# A nanobody against arsenate reductase

The starting design is a 125-residue nanobody whose CDR3 lies along a strand of the target, arsenate reductase from Echinimonadaceae, with CDR1 and CDR2 touching nearby.

Target sequence: MSTHHATVYGISNCDTVRKARKWLEKNAIDFNFQDVREQPLAQSQLAEWASQVGWEVLFNKRSTSYRGLSDEQKQNLDEASAVALILEQPTLMKRPVLITGDTIIVGFNDKLYSPLLP

Starting nanobody: QVQLQESGGGLVQAGGSLRLSCAASGRTISTYGMGWFRQAPGKEREFVATISWDARSIYYTDSVKGRFTISRDNAKNTVYLQMNSLKPDDTAVYYCAASNVVTEDMRPASLFRYWGQGTQVTVSS

Numbering runs sequentially along each chain, and residues are the binder's unless marked as the target's. In CDR3, Asn100 and Val102 form backbone hydrogen bonds with the target strand at Ile104 and Val106. CDR1's Arg27 and Tyr32 meet target Asp102, while CDR2's Trp53 rests against target Ser114 and Pro115.

All structures and outcomes here are model predictions, so experiments could show otherwise. Each variant is built on and compared with the baseline, the best design so far. Its mutations carry forward only where stated.

## CDR2 and CDR3

Q: What does W53G do in CDR2?

A: Predicted binding is greatly improved, and this becomes the baseline. Trp53 lay against target Ser114 and Pro115, whereas glycine only grazes the proline. Neighbouring Asp54 now meets target Ser114, so removing the ring may let the loop settle better.

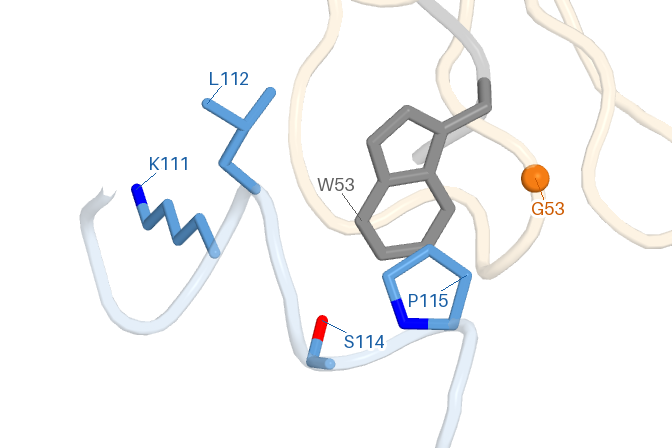
W53G near target Ser114 and Pro115, with the old side chain gray, the new orange and the target blue. Dashes in these pictures mark polar contacts in a single prediction; some don't hold up in repeat predictions, and the text doesn't count them.

Q: What follows from S57G in CDR2 with R113Q in CDR3?

A: The variant is expected to be a much weaker binder. Ser57 and Arg113 only brushed target Lys111 and Gln52, respectively, yet the variant has no reliable placement. Such light contacts do not explain this.

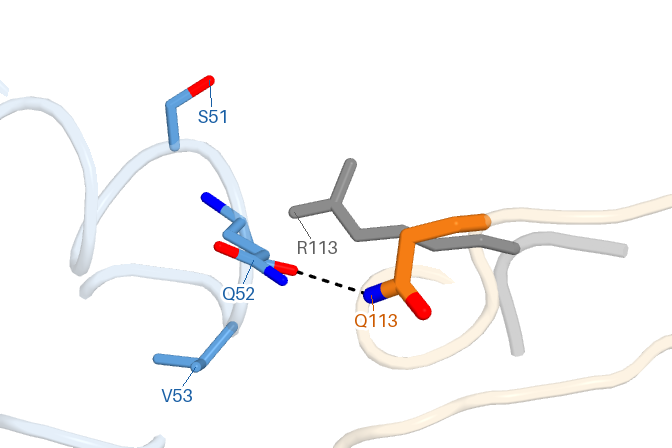
R113Q beside target Ser51, Gln52 and Val53.

Q: How do N100F and E104G affect CDR3?

A: The modelled interface deteriorates sharply. Asn100 hydrogen-bonded to the backbone of target Asp102 and Ile104, and Glu104 to target Asn109. With both polar side chains replaced, the binding position becomes uncertain, and either mutation could be responsible.

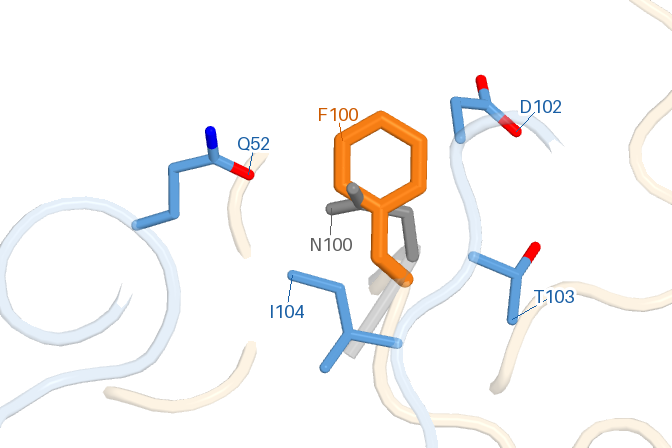
N100F, laid onto the earlier design's pose, near target Gln52, Asp102 and Ile104.

Q: What about F112Y, adding a hydroxyl in CDR3?

A: It is predicted to bind better and becomes the baseline. Neither ring makes lasting contact with the target, so any benefit is presumably indirect.

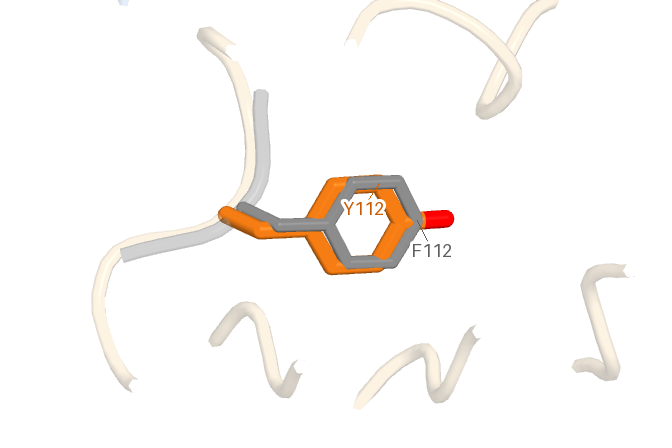
F112Y, with no target residue close enough to draw.

Q: How does D54N in CDR2 fare with V102I in CDR3?

A: Predicted binding is greatly reduced. Ile102 keeps the strand pairing and adds contact with target Thr103, Ile105 and Pro115. Uncharged Asn54 bonds to the backbone of target Ser114 but loses the aspartate's packing there and at Pro115. Hydrogen bonds from Thr31 to target Thr103, and from binder Thr103 to target Val106, also disappear.

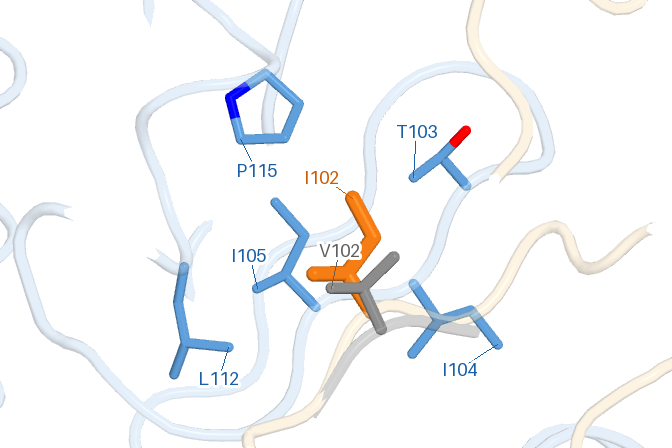
V102I among target Thr103, Ile105, Leu112 and Pro115.

## Around the target's Lys111–Pro115 helix

Q: What does R56Y change in CDR2?

A: Predicted binding is essentially unchanged. Arginine lay against target Ser114, and tyrosine leans on target Lys111 instead, apparently an even trade.

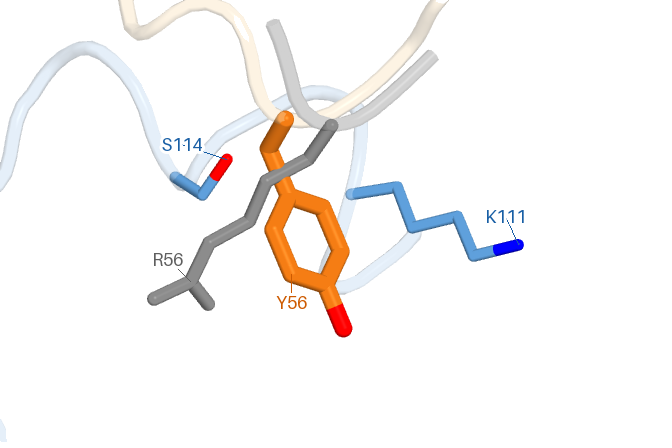
R56Y near target Lys111 and Ser114.

Q: And S57W, next door?

A: This variant is predicted to bind worse. Tryptophan presses against target Lys111, which serine only skimmed. The added bulk may suit this charged surface poorly.

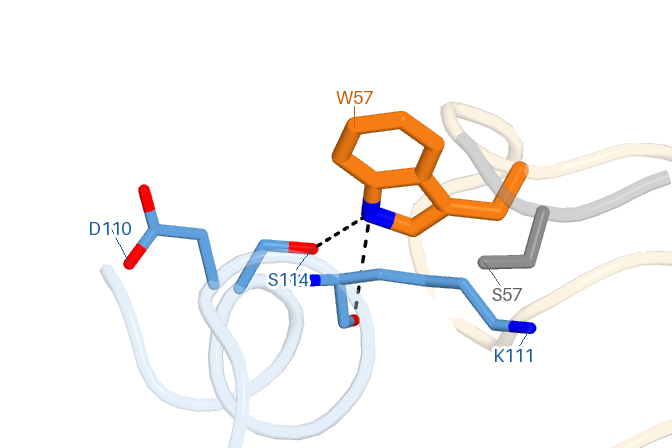
S57W beside target Asp110, Lys111 and Ser114.

Q: What comes of D54L in CDR2 with N100T in CDR3?

A: A much weaker binder is expected. Thr100 preserves the hydrogen bonds to target Asp102 and Ile104. Nonpolar Leu54 touches target Pro115 but cannot keep the side-chain bond to Ser114, and Thr31 and Thr103 lose their hydrogen bonds too. Position 54 is a suspect, though it is not isolated.

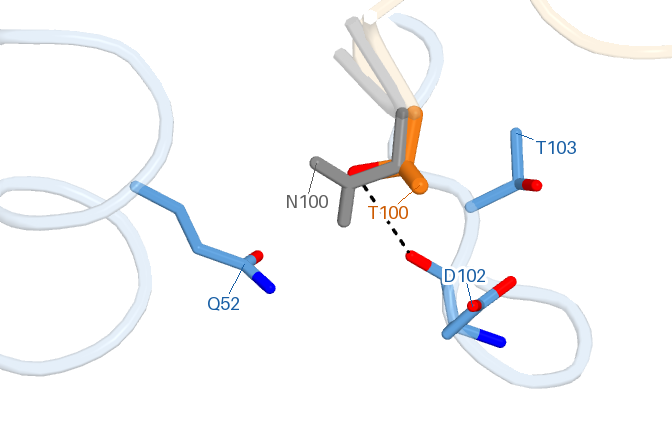
N100T near target Gln52, Asp102 and Thr103.

Q: How does D54E fare alongside L111Y in CDR3?

A: The modelled interface deteriorates greatly. Tyr111 touches target Val57 as leucine did. Glu54 keeps the charge, but this longer side chain loses target Ser114 and only grazes Pro115. Glu104 also loses its bond to target Asn109.

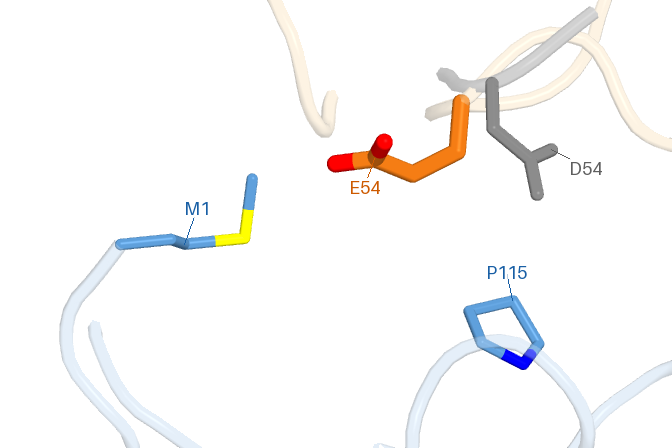
D54E near target Met1 and Pro115, with the old binder laid onto the new pose.

Q: What if D54E is paired with R56K, also in CDR2?

A: Predicted binding is again much reduced. This time Glu54 keeps the aspartate's contacts, while Lys56 lets go of target Ser114. Tyr56 gave up that contact without penalty, so the contacts offer no clear explanation.

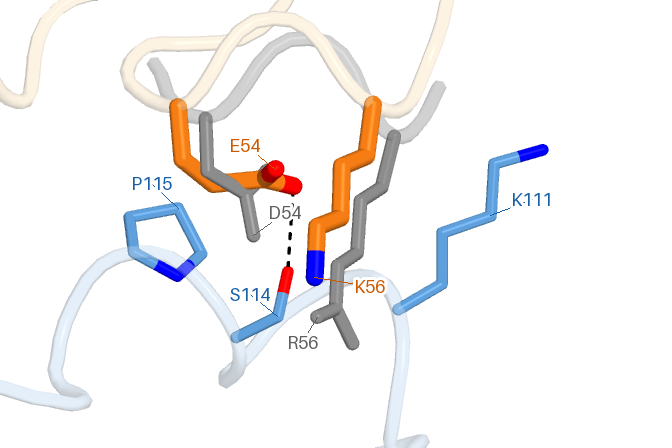
D54E and R56K beside target Lys111, Ser114 and Pro115.

## The target strand and its flanking loops

Q: What does Y32R do in CDR1?

A: The variant is expected to be a weaker binder. A salt bridge to target Asp102 replaces tyrosine's hydrogen bond and packing, but Thr31 and Thr103 lose their bonds to the target strand. The charge pairing may come at the expense of the surrounding fit.

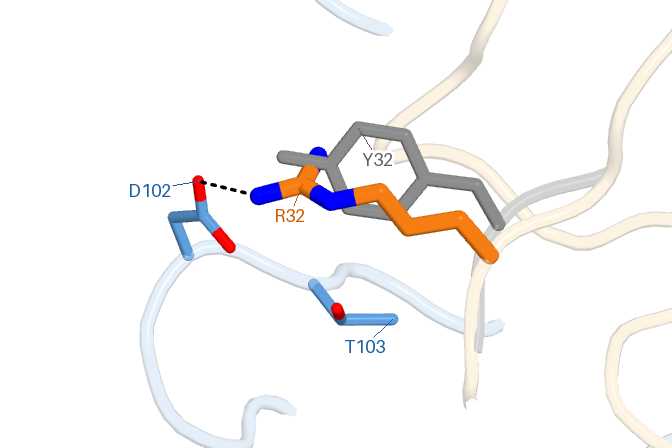
Y32R near target Asp102 and Thr103.

Q: What about R27K in CDR1 with V101L in CDR3?

A: Together they are predicted to bind worse. Lys27 retains the salt bridge to target Asp102. The larger Leu101 still touches target Val53 but trades Ile104 for Val57 and Val106, while binder Thr103 loses target Val57. Crowding is possible, though neither mutation is tested alone.

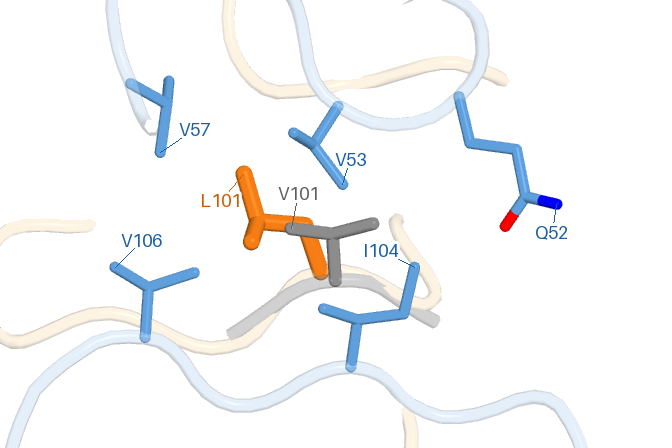
V101L among target Val53, Val57, Ile104 and Val106.

Q: How does CDR3 respond to E104L?

A: Predicted binding is sharply reduced. Leucine touches target Leu112 but cannot reproduce glutamate's hydrogen bond to target Asn109, and Asp54 loses its packing against target Ser114. A polar side chain seems better suited beside this target loop.

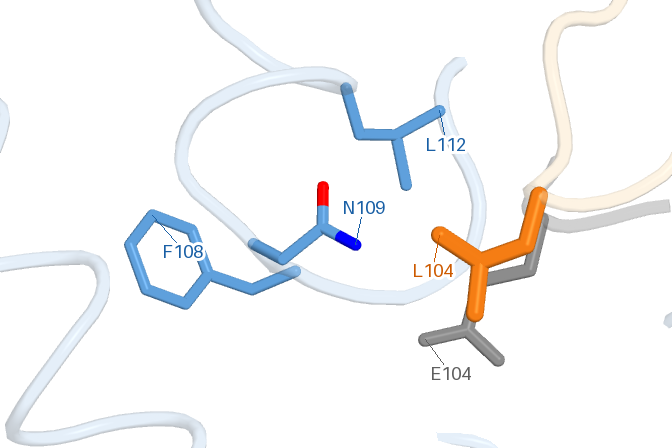
E104L near target Phe108, Asn109 and Leu112.

Q: What follows from Y32G in CDR1 with D54S in CDR2?

A: The modelled interface deteriorates. Ser54 keeps the contacts with target Ser114 and Pro115, but Gly32 no longer reaches target Asp102. Thr103 and Glu104 also lose their bonds to target Val106 and Asn109, suggesting a shift that spreads to CDR3.

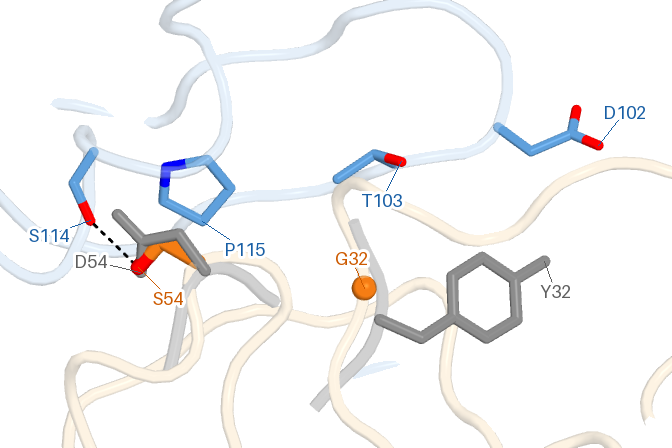
D54S and Y32G with target Asp102, Thr103, Ser114 and Pro115.

Q: How does G33T in CDR1 combine with V102I?

A: Predicted binding is improved, making this the baseline. Position 33 has no stable target contact before or after. Ile102 keeps valine's backbone bonds and adds hydrophobic contact with target Ile105 and Leu112, while Asn100 gains a bond to target Gln52. This casts suspicion on D54N in the earlier pairing, although Thr33 may contribute here.

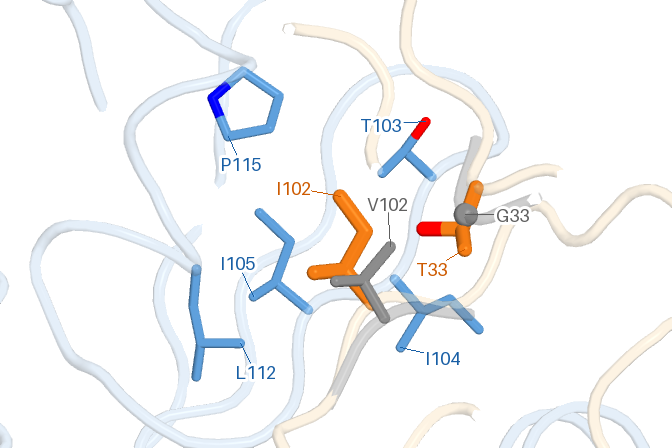
V102I, from the variant with G33T, near target Ile105, Leu112 and Pro115.

## The loops and their margins

Q: What does Y59L do in CDR2?

A: The modelled interface stays about the same, consistent with neither side chain settling against the target.

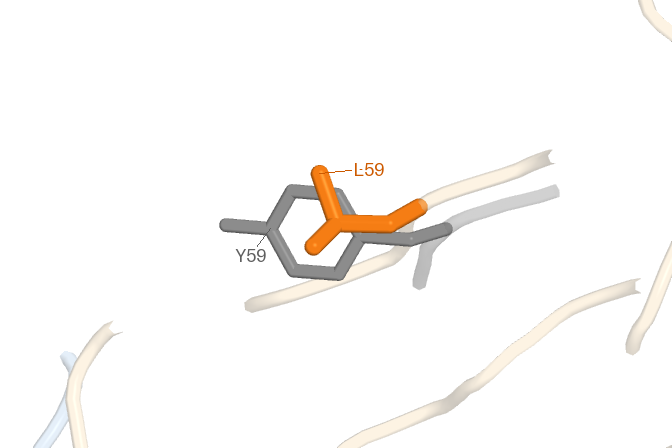
Y59L, with no target residue within drawing range.

Q: What happens with I102K and R113Y in CDR3?

A: The variant is predicted to bind far worse. Ile102 sat against target Ile105 and Leu112, while Arg113 only skimmed target Gln52, and now no dependable binding position emerges. A charge in that hydrophobic patch is a plausible cause, but the earlier variant replacing Arg113 also lost its placement.

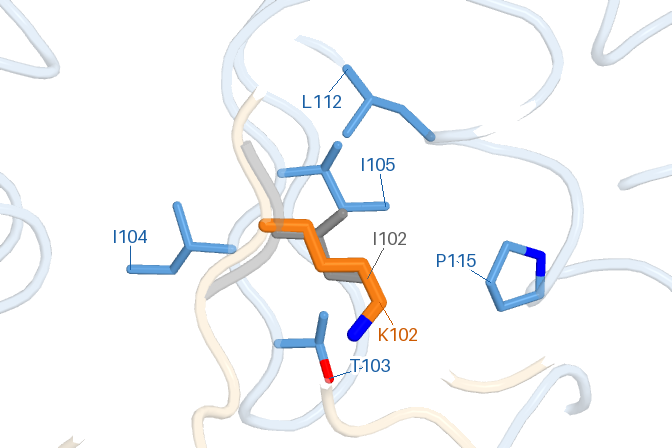
I102K beside target Ile105, Leu112 and Pro115.

Q: How do T31S and Y32L affect CDR1?

A: This is expected to be a stronger binder and becomes the baseline. Thr31 touched target Met1, whereas Ser31 just brushes target Thr103. Leu32 gives up tyrosine's hydrogen bond and packing with target Asp102. The contacts do not explain the gain, but that bond appears dispensable.

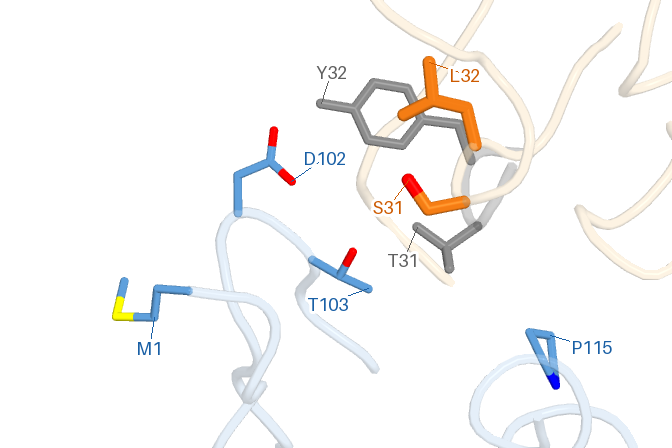
T31S and Y32L near target Met1, Asp102, Thr103 and Pro115.

## What the target wants

The best design carries T31S, Y32L, G33T, W53G, V102I and F112Y. It is predicted to bind far better than the start, with a confidently modelled interface.

Final nanobody: QVQLQESGGGLVQAGGSLRLSCAASGRTISSLTMGWFRQAPGKEREFVATISGDARSIYYTDSVKGRFTISRDNAKNTVYLQMNSLKPDDTAVYYCAASNVITEDMRPASLYRYWGQGTQVTVSS

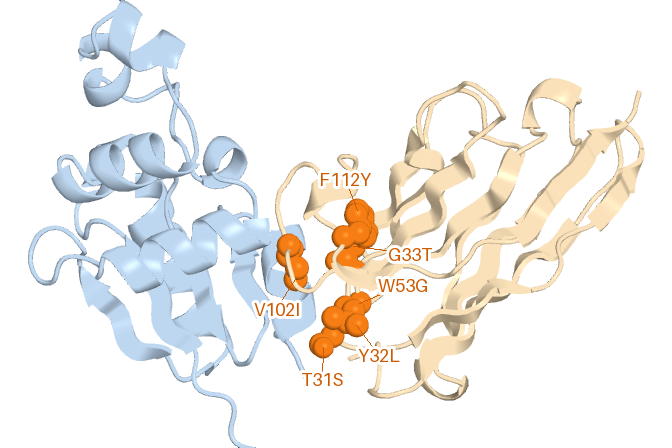
The final complex, with the target pale blue, the binder pale orange and the changed side chains as orange spheres.

The predictions favor a CDR3 that pairs backbone to backbone with target Ile104 and Val106. Hydrophobic Ile102 covers target Ile105 and Leu112, Val101 and Leu111 meet target Val53, and Thr103 touches target Val57 while bonding to Val106. Polar Asn100 bonds to target Gln52 and Asp102, and positively charged Arg27 pairs with the same aspartate.

In CDR2, they favor tiny Gly53 beside Asp54, which holds target Ser114 and Pro115. Every variant replacing Asp54 fares worse, though each carries a second mutation. Glu104 is worth keeping over leucine, even though its bond to target Asn109 is not evident in the final model. Tyr112 is favored over phenylalanine without touching the target, and positions 56 and 59 tolerate the changes tried.

The predictions argue against tryptophan at 53 or 57 and arginine at 32. Less certainly, since these come only in pairs, they discourage phenylalanine at 100, lysine at 102 and replacing Arg113.